# Minibinder variants against a Bacteroidota response regulator

The target was a response regulator from Bacteroidota, possibly a single domain of the protein.

Target sequence: MKKIAVLDDDLVVLEILEVALGNLYEVKLFDHPNKLISYLDNELPDLIVMDYLLHEKNGDLISKQIKENPVTNHIPIIMFSASILKPEIIENSKCDAYIAKPFDLAELENTIAHHLQNHS

Starting minibinder: MSLEHYSPEARERVAEIEELLERRKPNEAFAAAQKFLADVDGEDPDIKAKYRELMQRVKEVLKEQQ

All structures were computed, and every verdict on binding rests on a prediction of interface quality rather than a measurement.

## Helix 3 and the adjoining helix 2 face

R52F+V58A+Q66M was predicted to be severely damaging relative to the starting design, the initial baseline. Binder Arg52 had formed a salt bridge with target Asp10, while Val58 and Gln66 had rested against target Ile16 and Val19, respectively. The variant could not be placed reliably, so lost charge pairing and reduced packing were only possible causes.

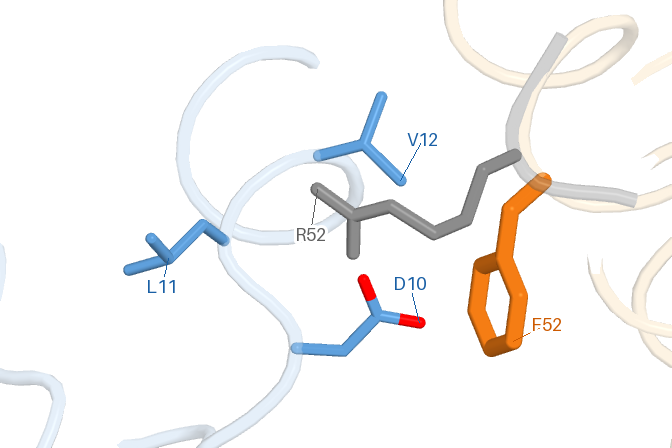
R52F near target Asp10, Leu11 and Val12, overlaid on the baseline pose, with the old side chain gray, the new one orange and target residues blue. The close-ups each come from a single predicted structure, whose polar contacts are dashed; the text follows the consensus of the predictions, so the two can differ.

With Y51M+R52I+K63Y, the modelled interface deteriorated sharply, leaving no credible binding arrangement. Neither methionine nor isoleucine could reproduce the hydrogen bond and salt bridge that binder Tyr51 and Arg52 had made to target Asp10. Binder Lys63, beside target Val19, had also changed.

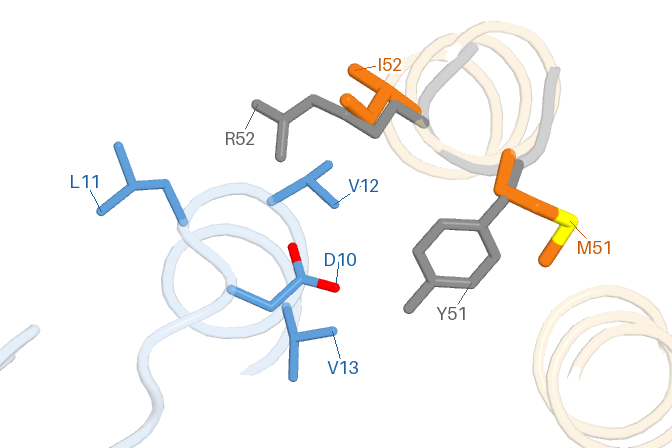
Y51M and R52I on the baseline pose, with target Asp10, Val12 and Val13.

F30W+Q34E+L62M was expected to reduce affinity. Binder Glu34 kept contact with target Pro102 but lost the glutamine's hydrogen bond to the target Phe103 backbone, which binder Trp30 now bonded instead. Binder Met62 extended its reach from target Leu105 to Ile16 and Val19. However, binder Asn27, Tyr51 and Lys59 lost their links to target Leu105, Asp10 and Val19, respectively, suggesting that the helices sat less well.

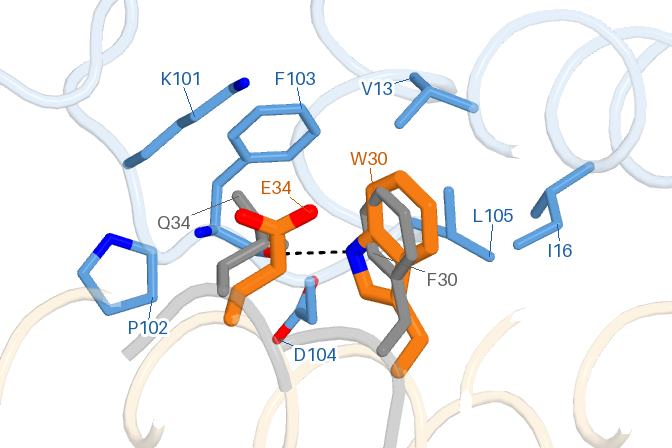
F30W and Q34E beside target Ile16, Pro102, Phe103 and Leu105.

I17V+E19R+R52L was predicted to strengthen binding and became the baseline. Binder Leu52 gave up the salt bridge to lie against target Val12, a natural partner for an aliphatic side chain. Binder Phe30, Ala31 and Tyr51 gained packing with target Val13, Phe103 and Asp10, respectively. Leu52 was the likeliest contributor, although the two helix 1 replacements, which made no lasting target contact, could have acted indirectly.

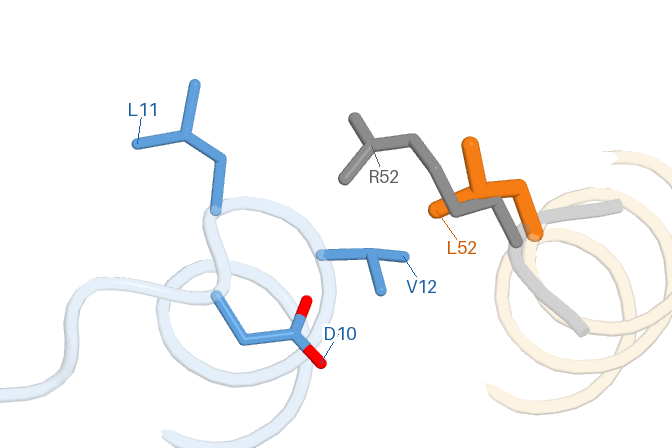
R52L beside target Asp10, Leu11 and Val12.

## The interface margins and hydrophobic center

N27S+Q56R+V58I was predicted to be tolerated, with no clear gain, and was not retained. Binder Ser27 traded packing against target Leu105 for hydrogen bonds to the backbone of Leu105 and Ala106. Binder Ile58 still met target Ile16, and Arg56 only grazed target Val12. The new bonds may have been offset by lost packing of binder Phe30 with target Val13 and of Tyr51 with target Asp10.

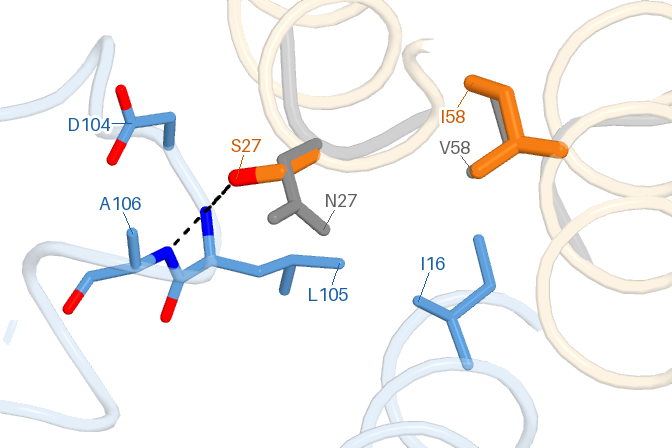
N27S and V58I with target Ile16, Leu105 and Ala106.

A38M+V58I+K63L left predicted binding essentially unchanged, and the baseline stood. Binder Met38 reached target Ala82, Lys101 and Pro102, where alanine had made no stable contact. Binder Ile58 and Leu63 kept their predecessors' partners, target Ile16 and Val19. Binder Phe30 again lost target Val13, perhaps cancelling any benefit.

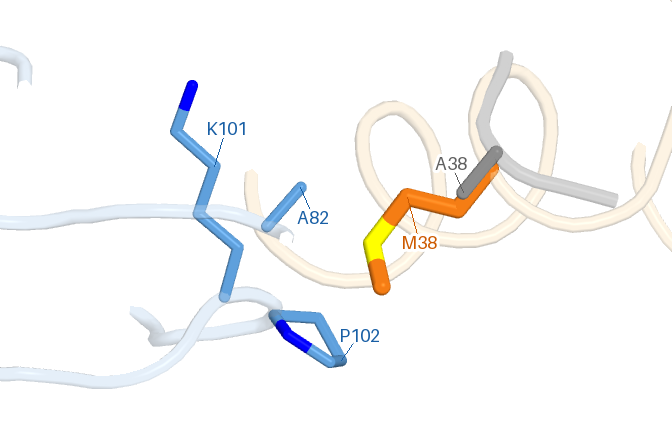
A38M beside target Ala82, Lys101 and Pro102.

F30D+V58A+L62V was expected to reduce affinity drastically, and no dependable complex emerged. Binder Phe30 had sat among target Val13, Ile16, Phe103 and Leu105, a nonpolar patch ill suited to a carboxylate. Shortening binder Val58 and Leu62 probably removed more packing from the same patch.

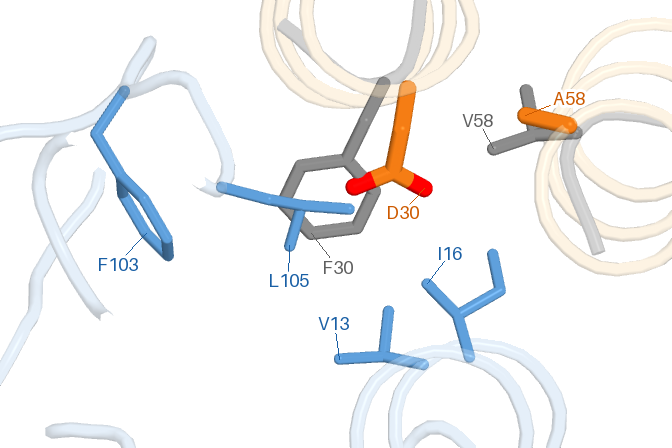
F30D and V58A on the baseline pose, with target Val13, Ile16, Phe103 and Leu105.

The modelled interface also deteriorated greatly with N27E+F30Q+L52F, whose position on the target was uncertain. Glutamine was presumably a poor substitute for the binder's Phe30 ring. The variant also introduced a charge where binder Asn27 had touched target Leu105, and extra bulk where Leu52 had met target Val12.

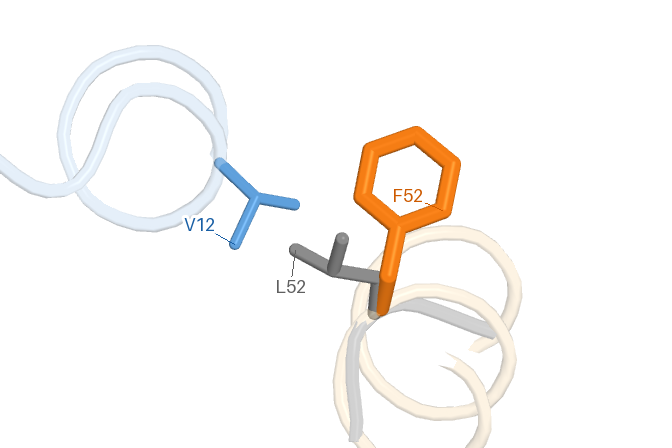
L52F near target Val12, superimposed on the baseline pose.

Q34N+Y51F+L62S was predicted to weaken binding greatly and yielded no trustworthy pose. Binder Gln34 had lain along target Lys101, Pro102 and Phe103, and the shorter asparagine might not have reached the Phe103 backbone. Binder Phe51 lacked the hydroxyl for bonding to target Asp10, while Ser62 offered target Leu105 little nonpolar surface.

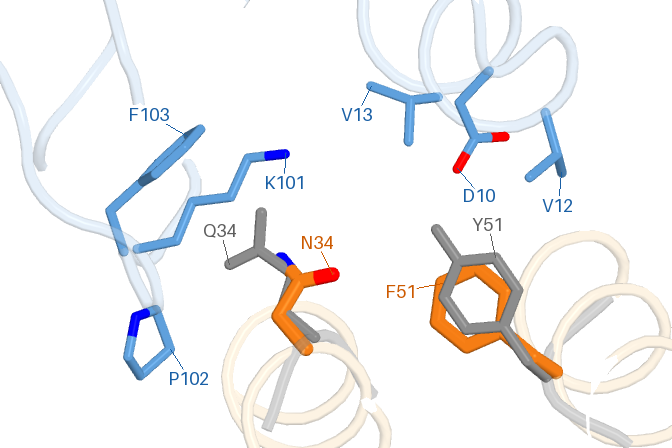
Q34N and Y51F on the baseline pose, with target Asp10, Pro102 and Phe103.

For N27Q+L52F+L62D, the prediction was again severe damage, without a reliable placement. Replacing binder Leu62 with aspartate would have confronted target Leu105 with a charge, and position 27, beside the same leucine, was lengthened too. Phe52 had now appeared in several strongly disfavored variants, but never alone.

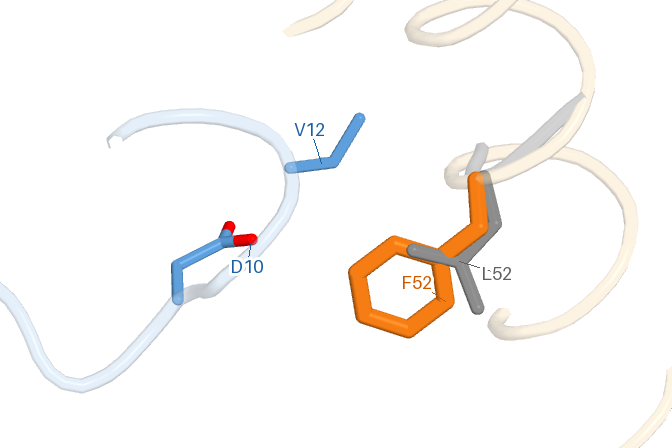
L52F overlaid on the baseline pose near target Asp10 and Val12.

## Helix 2 and the target loop around Pro102

A31H+Q34L+K35W was predicted to be damaging. Binder Leu34 lost the backbone hydrogen bond and its packing along the loop, merely brushing target Val13. Binder His31 touched target Lys101 and Pro102 instead of the alanine's partners, Phe103 and Asp104, and binder Trp35 reached target Ala82. These new contacts apparently did not compensate.

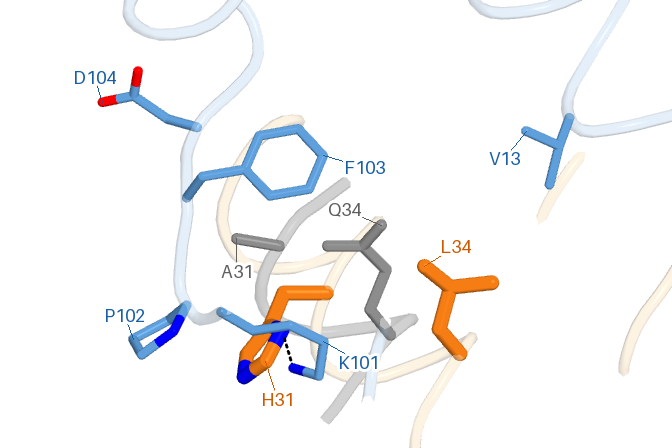
A31H and Q34L with target Val13 and the loop from Lys101 to Asp104.

H5G+N27S+A33G had no appreciable effect on expected affinity and was not carried forward. Binder Ser27 again exchanged packing for hydrogen bonds to the backbone of target Leu105 and Ala106, suggesting that either small polar residue suited this site. Neither glycine position engaged the target consistently, before or after replacement.

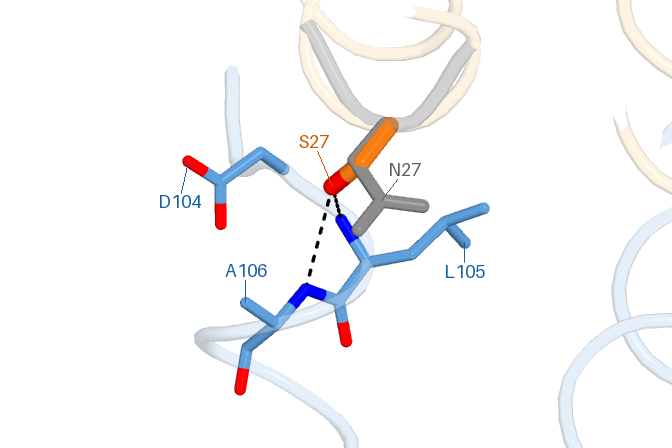
N27S beside target Asp104, Leu105 and Ala106.

A31D+Q34L+Q66I was predicted to weaken binding substantially. Binder Asp31 took over a hydrogen bond to the target Phe103 backbone, but Leu34 again made only glancing contacts. Binder Ile66 packed against target Val19, whose backbone Gln66 had bonded in this baseline. As with Trp30, supplying the Phe103 bond from another position did not appear to make up for losing Gln34.

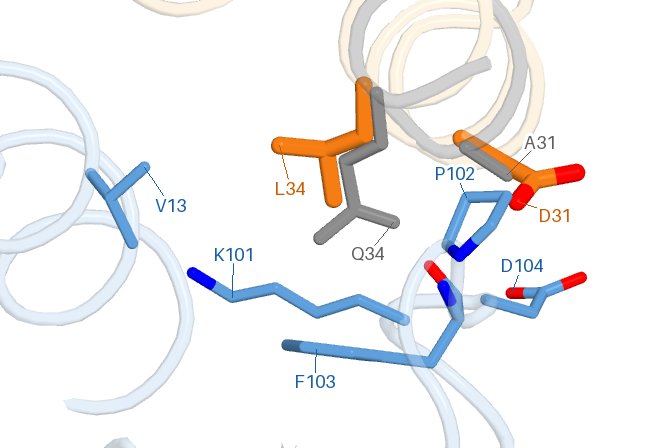
A31D and Q34L near target Pro102, Phe103 and Asp104.

A steep fall in affinity was expected for Q34W+M55I+Q66S, which had no convincing docked structure. Tryptophan may have been too large for the glutamine's place along the target loop. A branched isoleucine might also have fitted target Val12 and Ile16 less well than the binder's flexible Met55, and Ser66 might have fallen short of target Val19.

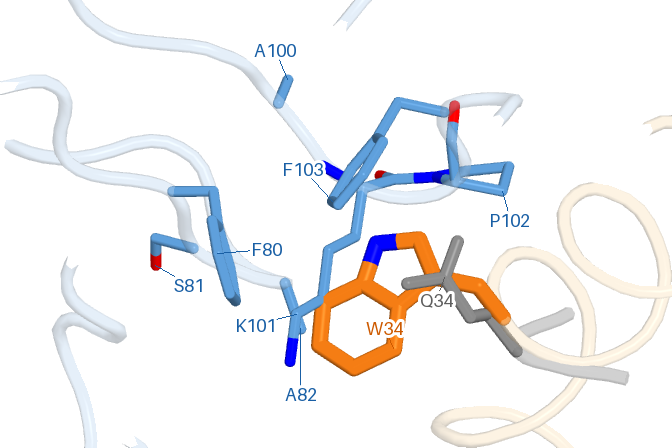
Q34W on the baseline pose, with target Ala82, Lys101, Pro102 and Phe103.

The modelled interface deteriorated markedly with F30M+Q34F+L52Y. Binder Phe34 packed against target Val13, Lys101 and Pro102, but lost both contact and hydrogen bond with Phe103. Binder Met30 no longer reached target Val13, and Ala31 lost target Phe103 and Asp104, while Tyr52 still met target Val12. A looser hold on the loop was a plausible cause.

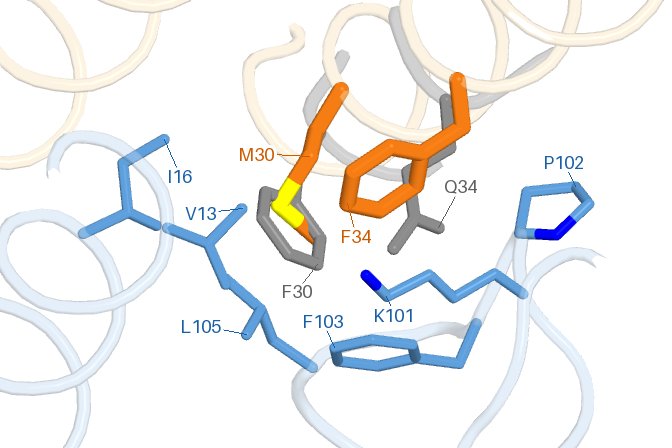
F30M and Q34F with target Val13, Ile16, Pro102, Phe103 and Leu105.

L3T+A38M+E53D was predicted to be advantageous and became the baseline. Binder Met38 again spanned target Ala82, Lys101 and Pro102, and this time Phe30 kept target Val13. Positions 3 and 53 of the binder had no persistent target contact before or after. The methionine's added packing was the simplest explanation, but its earlier neutral showing left the credit uncertain.

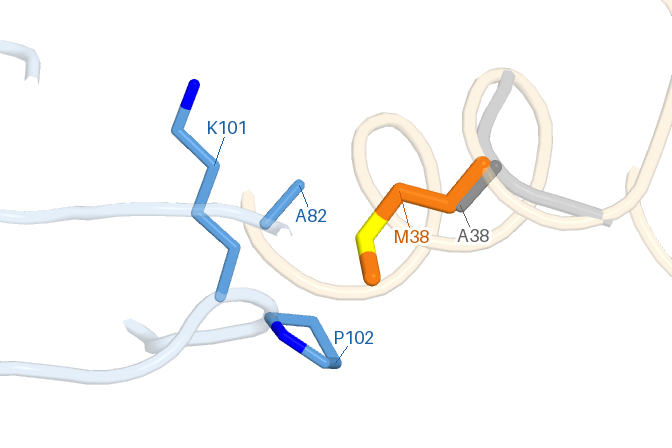
A38M next to target Ala82, Lys101 and Pro102.

## The whole interface

The best design overall carried L3T+I17V+E19R+A38M+R52L+E53D. Its interface was predicted with confidence and improved on that of the starting design.

Final minibinder: MSTEHYSPEARERVAEVERLLERRKPNEAFAAAQKFLMDVDGEDPDIKAKYLDLMQRVKEVLKEQQ

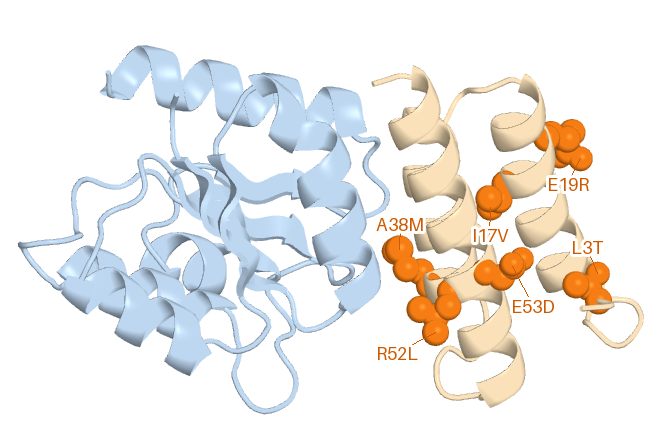
The final complex, with the target pale blue, the binder pale orange and side chains differing from the start as orange spheres.

The predictions favored a nonpolar center, with binder Phe30, Met55, Val58 and Leu62 together covering target Val12, Val13, Ile16, Phe103 and Leu105. They also favored two polar anchors: binder Gln34 bonded to the target Phe103 backbone, and binder Tyr51 bonded to target Asp10. Every variant replacing either anchor fared worse.

Around these, the preferred binder had a small alanine at 31, a methionine at 38 reaching toward target Ala82 and Pro102, and a leucine at 52 against target Val12. Binder Lys59 kept its salt bridge to target Glu15, though it was never varied. Serine at 27, isoleucine at 58 and leucine at 63 appeared tolerated.

The predictions argued against polar or charged residues at binder positions 30 and 62, smaller side chains at 58 and 62, and aromatic rings at 34 and 52. Because replacements always came in groups, these preferences were inferences from recurring patterns.